# Side-chain choices in a minibinder against immunity protein 21

How can a binder grip a surface where charged groups sit right beside hydrophobic ones? That is the problem posed by this site on immunity protein 21 of a polymorphic toxin system from Micromonosporaceae. Built mostly from loops, it mixes aspartate and glutamate with valine, leucine and tyrosine, and covering any of its polar groups carries the cost of displacing water.

Target sequence, possibly one domain of the protein: MAALLEHTELYVDVDYRLFAMIDDSNDRRDVPPAPRGLGRWVSATPGYVLIEDIDDVVVLGCDIRLETWDGPPDFDPDDWDRTDVIEVSFASGILGFASGTAGGSADAYRLPPGRRWQVRLAWRTEPADPDELPTASVLIQFGPAEPN

Starting binder, a helical protein of 91 residues: SEEEREFEEQLDILNFTDFATASPEEILKVLEIAEELVDMADEKRQAQYVLAGLRLKQRVRERNGLVNEKIDDRIEELQEMTRAKMRELSQ

A model of the two together, with the target as the first chain:
């Protein structure tokens, strides 16, 4: 049975539908294509993951939970509106978040460096009063990309 | 349509103005544009984008420790006006 090794929670603003999770060593020259252009809500290049709000309703931001697992994570797809699984390398393992003109947070999460990870992302838009904007809950689970 | 294009052009001014570095005078002019956007909105989604923009600019100012009573009061006022517009458009 796989074990949860590490976790954290943080809030990230969504600036016009997008935010990014970026490895500290990434020089931001090889930006992933917009996920919508790929028919997805997530896209990535090494050390750079774009996450897009593709819902009909505009969200203010995301409550993000990050988890690191030593094997296949515990995950229930019925709890979420959508999911995606990608494989991404993070050279430094020092991850931050960025939202356009809203700035970001550096050194928000740490992974063992120099590894390729299987990353599961899940999104759930939370209910809100009719005259308020919702937030989304986002789960990001890092697990071994290697087999076995 | 021409009305949708005008709305989007004005919304871009709000969204692309950096409230951390812009002068108070520029910010107040942009907030006048935000008020015009509230008046122009005729779909709930349009009002939602205005509210999201105002909330984001408020958070940017808070994170940078910026305080100006006139600006901060105006942002809050416009948020309330936008929420009222969203309620109107939801009926």
């Amino acid at each position: 049975m796989a074990a949860l090794l590490e976790h954290t929670e943080l809030y990230v603003d969504v600036d016009y539908r997008l935010f990014a999770m970026i490895d500290d060593s990434n020089d931001r020259r090889d930006v992933p294509p917009a996920p919508r252009g790929l028919g997805r809500w997530v896209s990535a290049t090494p050390g750079y993951v774009l996450i897009e709000d593709i819902d009909d309703v505009v969200v203010l931001g995301c409550d993000i939970r990050l988890e690191t697992w030593d094997g296949p994570p515990d995950f229930d797809p019925d709890d979420w509106d959508r999911t995606d699984v990608i494989e991404v390398s993070f050279a430094s393992g020092i991850l931050g978040f960025a939202s356009g003109t809203a700035g970001g947070s550096a050194d928000a999460y740490r992974l063992p460096p120099g590894r390729r990870w299987q990353v599961r992302l899940a999104w759930r838009t939370e209910p809100a009063d009719p005259d308020e904007l919702p937030t989304a809950s986002v789960l990001i689970q890092f697990g071994p990309a290697e087999p076995n | 349509s021409e009305e949708e294009r005008e709305f989007e052009e004005q919304l871009d001014i709000l969204n692309f103005t950096d409230f951390a570095t812009a002068s108070p005078e520029e910010i107040l002019k942009v907030l006048e544009i935000a008020e015009e956007l509230v008046d122009m909105a005729d779909e709930k989604r349009q009002a939602q984008y205005v509210l999201a923009g105002l909330r984001l600019k408020q958070r940017v100012r808070e994170r940078n420790g910026l305080v100006n009573e006139k600006i901060d009061d105006r942002i809050e006022e416009l948020q309330e006006m936008t929420r009222a517009k969203m309620r109107e458009l939801s009926q």

All structures and outcomes here are computed rather than measured, so real binding may differ. Each variant makes one substitution in the running best, initially the starting binder, and is compared with it.

## 1. R59F

What happens when arginine 59, on the binder's third helix, becomes phenylalanine?

Result: Predicted affinity is far lower. R59 lies against target Y11 and forms a salt bridge with target D13. Phenylalanine cannot pair with that carboxylate, which probably explains why the variant has no reliable placement on the target.

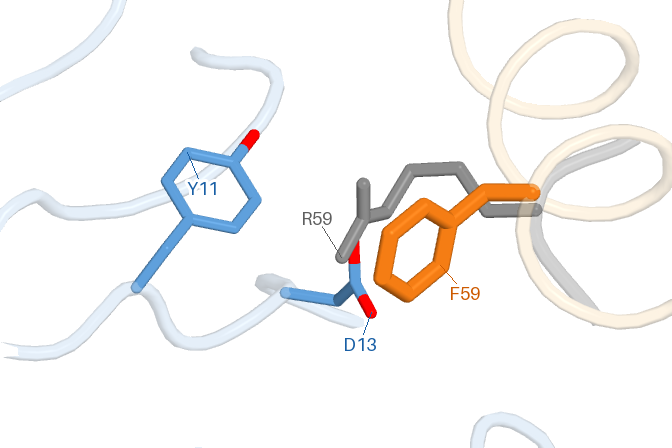
R59F laid onto the earlier design's pose, with the old side chain in gray, the new one in orange and target Y11 and D13 in blue. In every panel, a dashed line is a polar contact in that particular model; the text goes by what most predictions agree on, which may be fewer bonds.

## 2. Y49E

How does glutamate compare with tyrosine at binder position 49, on the same helix?

Result: Predicted affinity is about the same. Y49 rests on target Y16 and V58 and hydrogen bonds to target R17. Glutamate trades these contacts for a salt bridge with R17, while binder D12 and N15 pick up contacts with Y16. The gains may offset the losses, and Y49 stays.

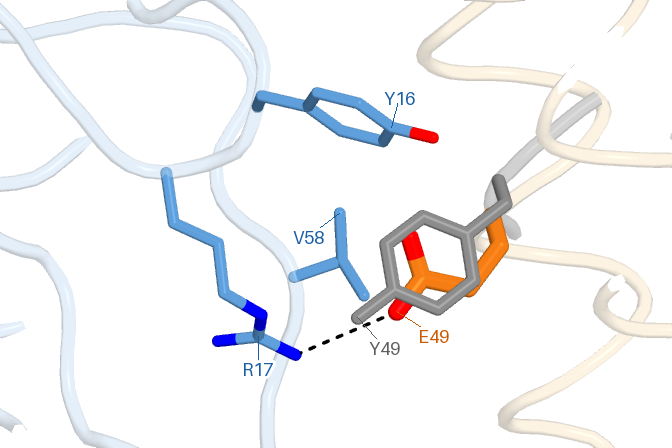
Y49E beside target Y16, R17 and V58.

## 3. Q48Y

What does tyrosine do in place of the binder's neighboring glutamine 48?

Result: Q48Y is expected to hurt. Glutamine fits against target V58 and L133, whereas the tyrosine variant has no dependable bound arrangement. A rigid ring may be too bulky for this spot.

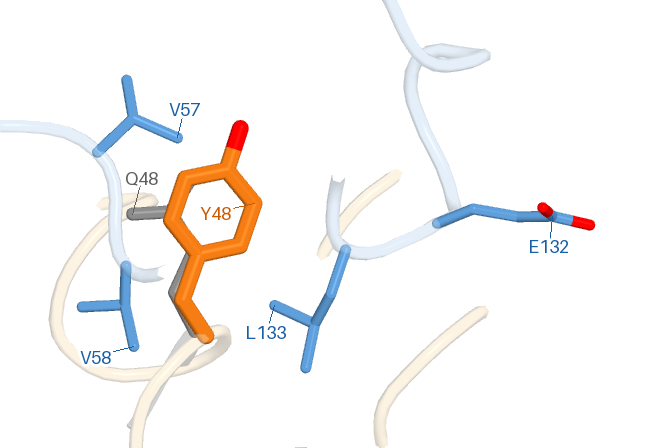
Q48Y with target V57, V58, E132 and L133.

## 4. Y49V

What if binder Y49 shrinks to valine?

Result: Y49V makes little difference to predicted binding and is not kept. Valine only grazes target V58 and loses the contacts with target Y16 and R17. Together with Y49E, this suggests that the ring contributes less than its contacts imply.

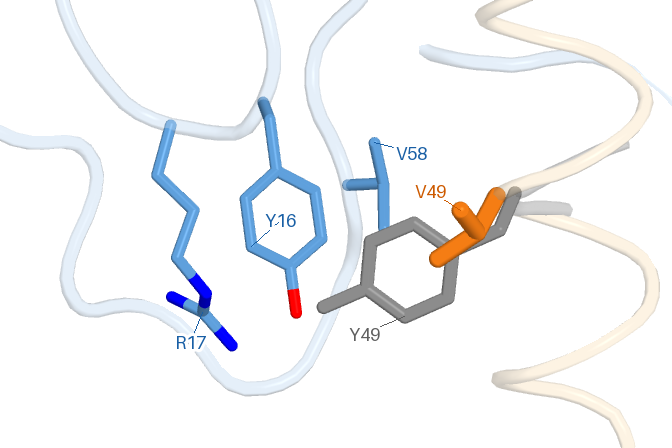
Y49V near target Y16, R17 and V58.

## 5. Q48F

How does phenylalanine fare at binder position 48?

Result: This variant is a poorer predicted binder. Glutamine's fit against target V58 and L133 gives way to an uncertain complex. Phenylalanine lacks tyrosine's hydroxyl yet fares similarly, so the ring itself is the likely difficulty.

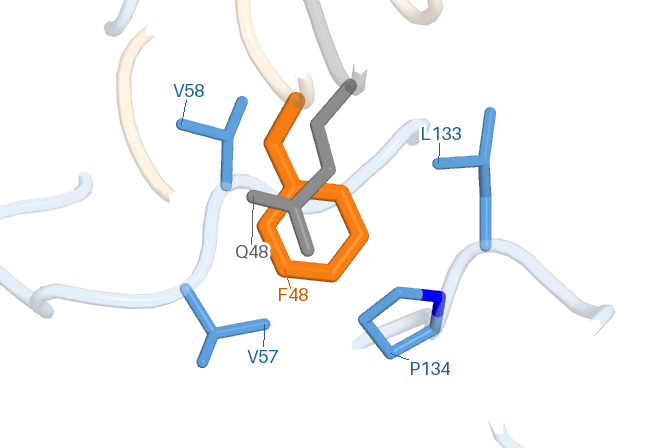
Q48F with target V57, V58, L133 and P134.

## 6. E36R

What follows from a charge reversal, glutamate to arginine, on the binder's second helix?

Result: E36R is expected to be neutral. Neither side chain makes lasting contact with the target, so the charge is probably too remote to matter. The running best keeps E36.

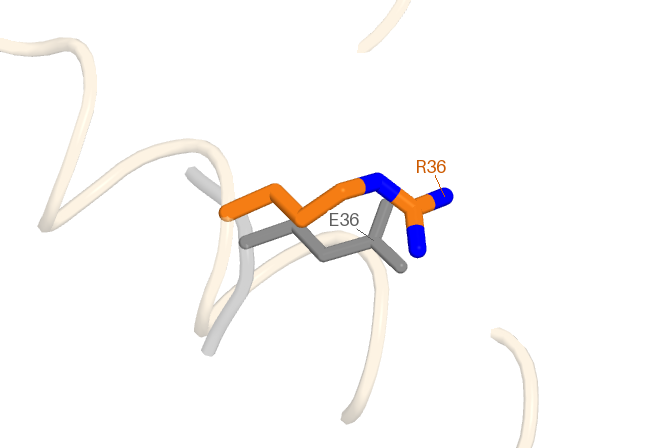
E36R, with no target residue close enough to be drawn.

## 7. R63P

What happens with proline in place of arginine 63, on the binder's third helix?

Result: Predicted affinity is lower. R63 forms a salt bridge with target D13 and a hydrogen bond to the backbone of target A102. Proline can make neither and tends to disrupt helices. Either effect could explain why this variant cannot be placed with confidence.

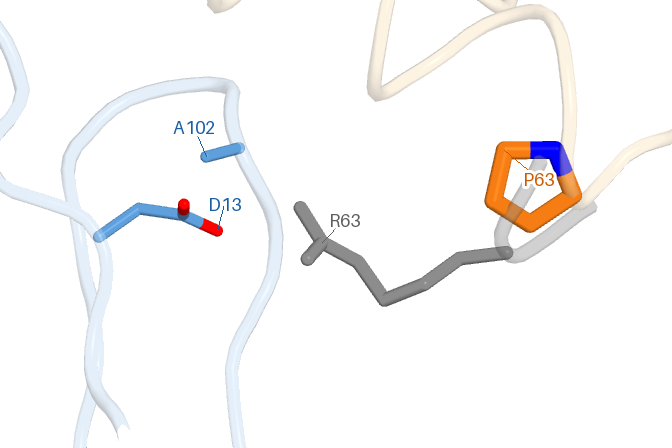
R63P beside target D13 and A102.

## 8. Q48M

How does methionine compare with glutamine at binder position 48?

Result: The two are about equal in predicted affinity, and Q48 stays. Methionine preserves the packing against target V58 and L133, although binder R45 loses its hydrogen bond to the backbone of target D56. A flexible, unbranched chain seems to fit where rings do not.

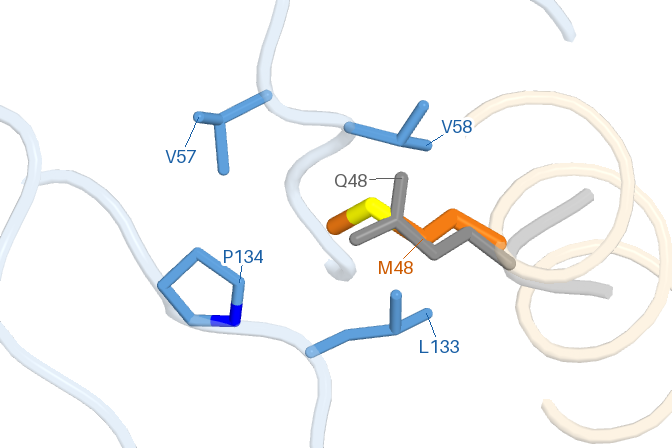
Q48M among target V57, V58, L133 and P134.

## 9. L56N

What if leucine 56, on the binder's third helix, becomes asparagine?

Result: The substitution is expected to hurt. Leucine lies across target D13, D15 and A102, and with asparagine no convincing complex emerges. Even beside acidic residues, this position may need nonpolar bulk that a polar amide cannot supply.

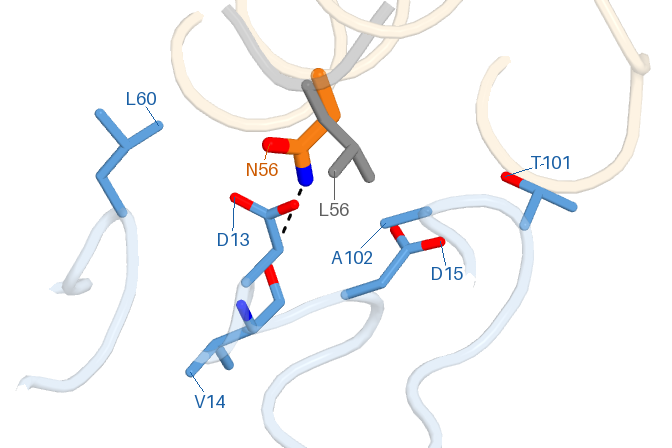
L56N with target D13, D15, A102 and nearby residues.

## 10. A52Q

What comes of lengthening alanine 52, on the binder's third helix, to glutamine?

Result: A52Q gives a better predicted binder and becomes the running best. Alanine scarcely reaches target V58, L60 and L133. Glutamine packs against target Y16, V58 and L133 and hydrogen bonds to the backbone of target V59, while binder L11 gains contact with Y16. The longer side chain appears to fill a gap and give the loop backbone a polar partner.

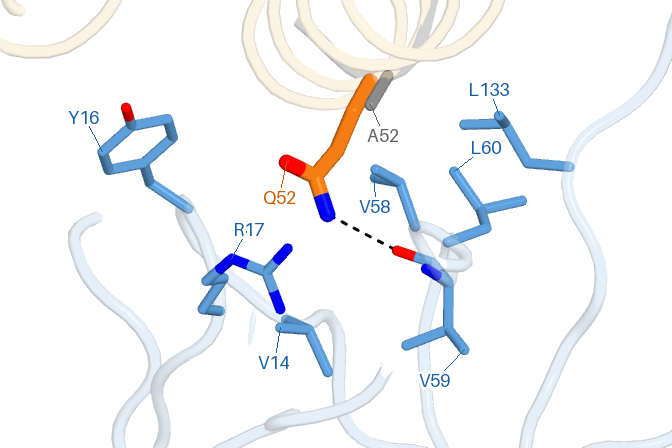
A52Q amid target residues including Y16, V58, V59, L60 and L133.

## 11. R45L

How does leucine fare in place of arginine 45, on the binder's third helix?

Result: Predicted affinity hardly moves, so R45 stays. Arginine makes a salt bridge and a backbone hydrogen bond with target D56, but sits near the positive charges of target R17 and R36. Leucine instead rests on target V57 and V58, apparently an even exchange of mixed electrostatics for hydrophobic contact.

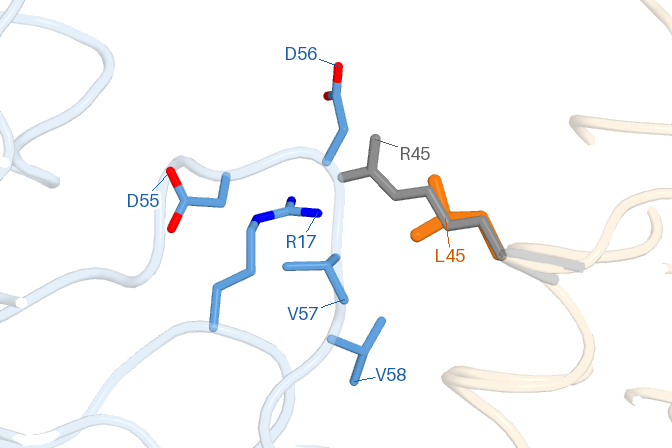
R45L near target R17 and D55 through V58.

## 12. M86H

What does histidine do in place of methionine 86, on the binder's fourth helix?

Result: M86H is expected neither to help nor to hurt, and is not kept. Methionine lies along target D131 and E132, while histidine only brushes target P130. Elsewhere, hydrogen bonds to target T101 and V58 appear as those to P130 and R17 disappear, so the interface may compensate by shifting.

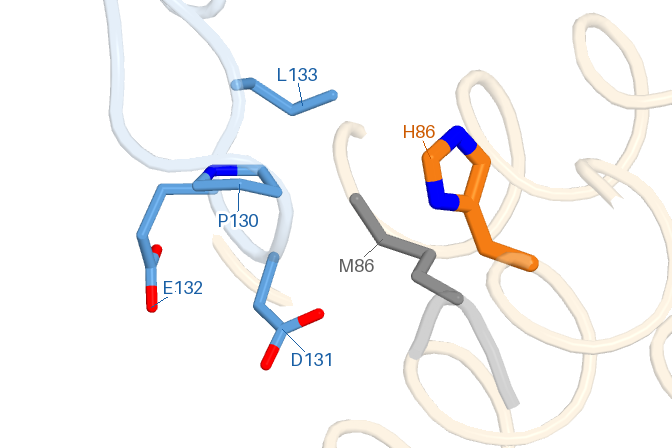
M86H beside target P130 through L133.

## 13. M86N

And what does asparagine do at binder position 86?

Result: M86N is a far poorer predicted binder. Methionine's packing on target D131 and E132 is replaced by no trustworthy arrangement. Asparagine may be too small and polar here, but lost packing alone cannot explain the drop, since histidine gives it up too.

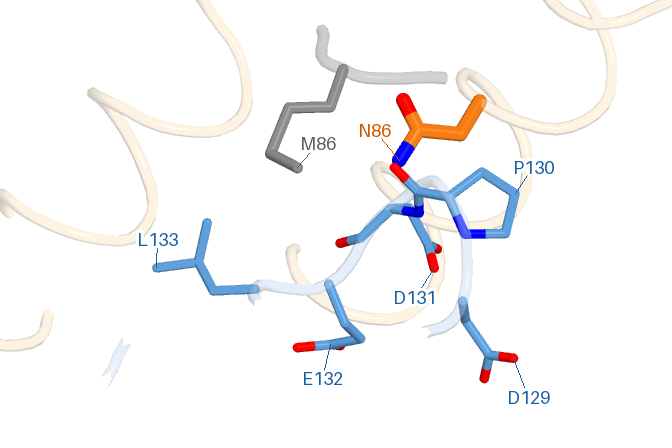
M86N laid onto the earlier design's pose, with target D129 through L133.

## 14. R55I

What happens when arginine 55, on the binder's third helix, becomes isoleucine?

Result: Predicted affinity is far higher, and R55I joins A52Q in the running best. Both side chains touch target L60, but isoleucine gives up a salt bridge with target E132. Binder Q48 gains a hydrogen bond to the backbone of target V58, while binder R59 loses its packing on target D13. A compact hydrophobic group may be cheaper to bury beside L60 than a charge, though the contacts do not fully explain so large a gain.

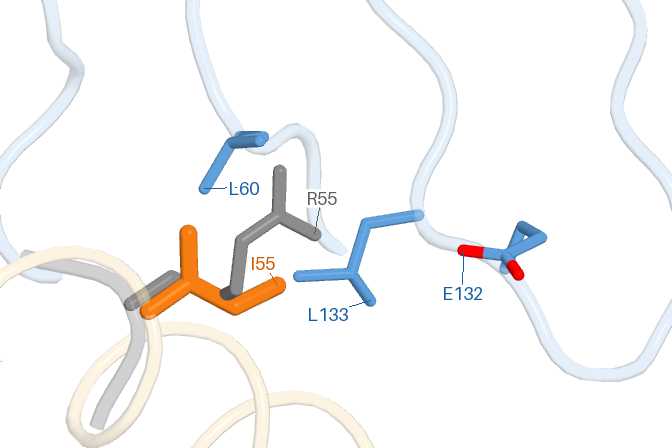
R55I with target L60, E132 and L133.

## 15. Q52M

How does methionine compare with the glutamine now at binder position 52?

Result: Q52M is expected to hurt greatly. In the running best, glutamine hydrogen bonds to the backbone of target V14, Y16 and V59. Methionine keeps the packing on target V58 and L133 but loses those bonds and its contact with Y16. The side chains are similar in length, so the amide is probably what matters.

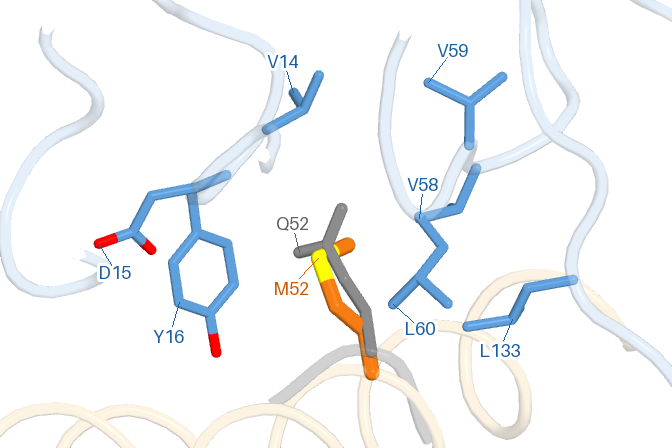
Q52M amid target residues including V14, Y16, V58, V59 and L133.

## 16. R45V

What if binder R45 becomes valine?

Result: The variant is a comparable predicted binder and is not carried forward. Valine barely reaches target D56 and V58. Losing the salt bridge with D56 may be balanced by relief of the repulsion from target R17.

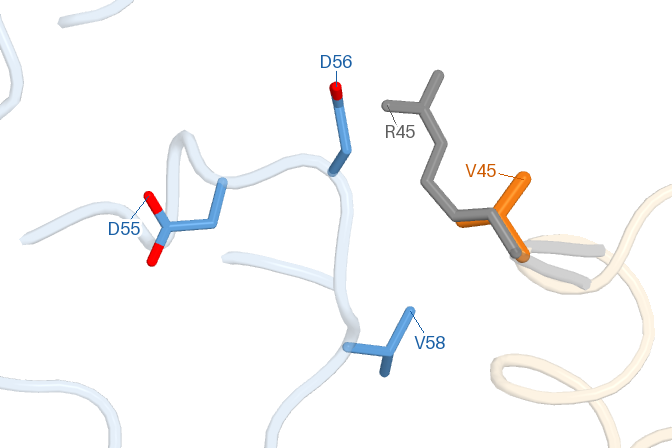
R45V near target D55, D56 and V58.

## 17. N15Y

What does tyrosine do in place of asparagine 15, on the binder's first helix?

Result: N15Y is expected to help and enters the running best. The backbone hydrogen bond with target T101 persists, and the ring adds packing against target D15 and Y16. Binder Q52 also gains contact with target L60. Broader coverage of the loop is a plausible reason for the gain.

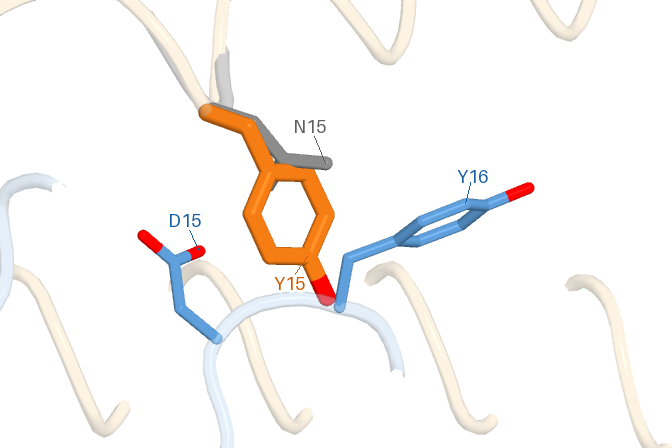
N15Y beside target D15 and Y16.

## 18. R45M

How does methionine fare at binder position 45?

Result: Predicted affinity is essentially unchanged, and R45 stays. Methionine gives up the salt bridge with target D56 but lies against D56 and V57, while binder Q52 loses contact with target L60. As with leucine and valine, the charge seems dispensable.

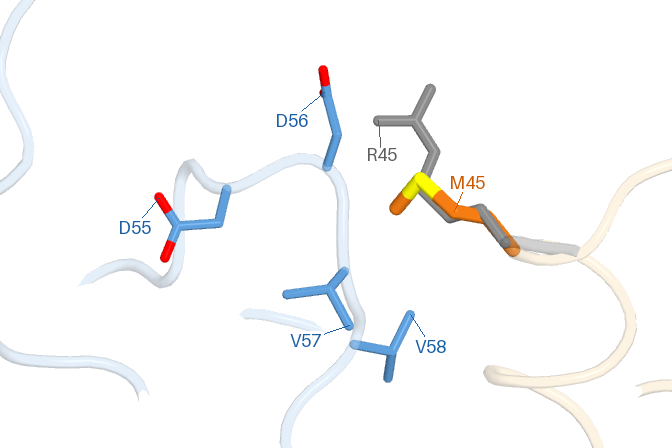
R45M with target D55 through V58.

## 19. Q48M

What does Q48M do now that the binder carries Y15, Q52 and I55?

Result: It is again expected to be neutral, so Q48 stays. Methionine loses glutamine's hydrogen bond to the backbone of target V58 but touches target V57 as well as V58 and L133. Binder L56 loses contact with target D15. The added packing may make up for these losses.

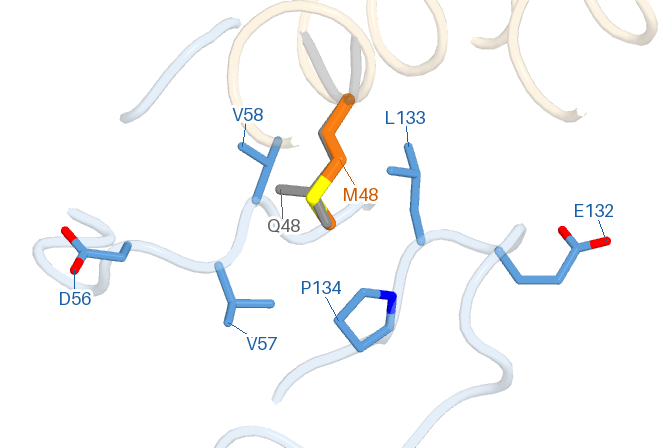
Q48M among target residues including V57, V58 and L133.

## What does this target want from a binder?

The best design overall carries N15Y, A52Q and R55I, and its predicted affinity is far higher than that of the start.

Final sequence: SEEEREFEEQLDILYFTDFATASPEEILKVLEIAEELVDMADEKRQAQYVLQGLILKQRVRERNGLVNEKIDDRIEELQEMTRAKMRELSQ

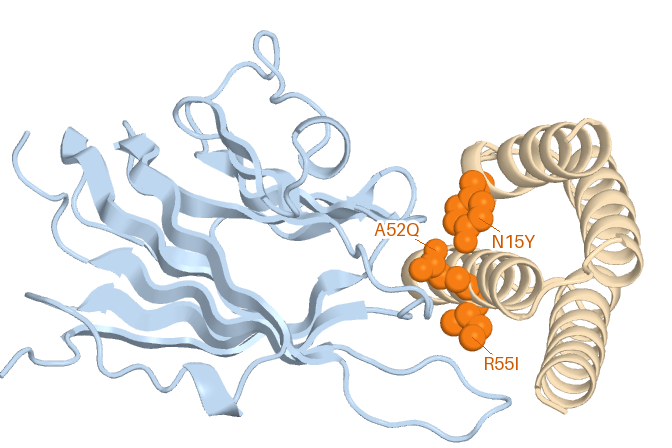
The final complex, with the target in pale blue, the binder in pale orange and the side chains that differ from the start as orange spheres.

The predictions favor an interface centered on the binder's third helix. Position 52 wants glutamine, whose amide reaches the backbone of target V14, Y16 and V59, rather than alanine or methionine. Beside it, hydrophobic side chains are preferred: isoleucine at 55 against target L60, and leucine at 56 against target D13 and D15. Arginines at binder positions 59 and 63 pair with target D13.

On the flanks, the predictions favor tyrosine at binder position 15, over target D15 and Y16. Binder position 86 accepts methionine or histidine. Nearby, binder R83 and R87 form salt bridges with target E132 and D131, though no variant tests them. Binder positions 45 and 49 tolerate every replacement tried, while 48 suits a flexible glutamine or methionine.

The changes to avoid in the binder, by these predictions, are aromatic rings at 48, loss of the amide at 52, a return to arginine at 55, asparagine at 56 or 86, phenylalanine at 59 and proline at 63.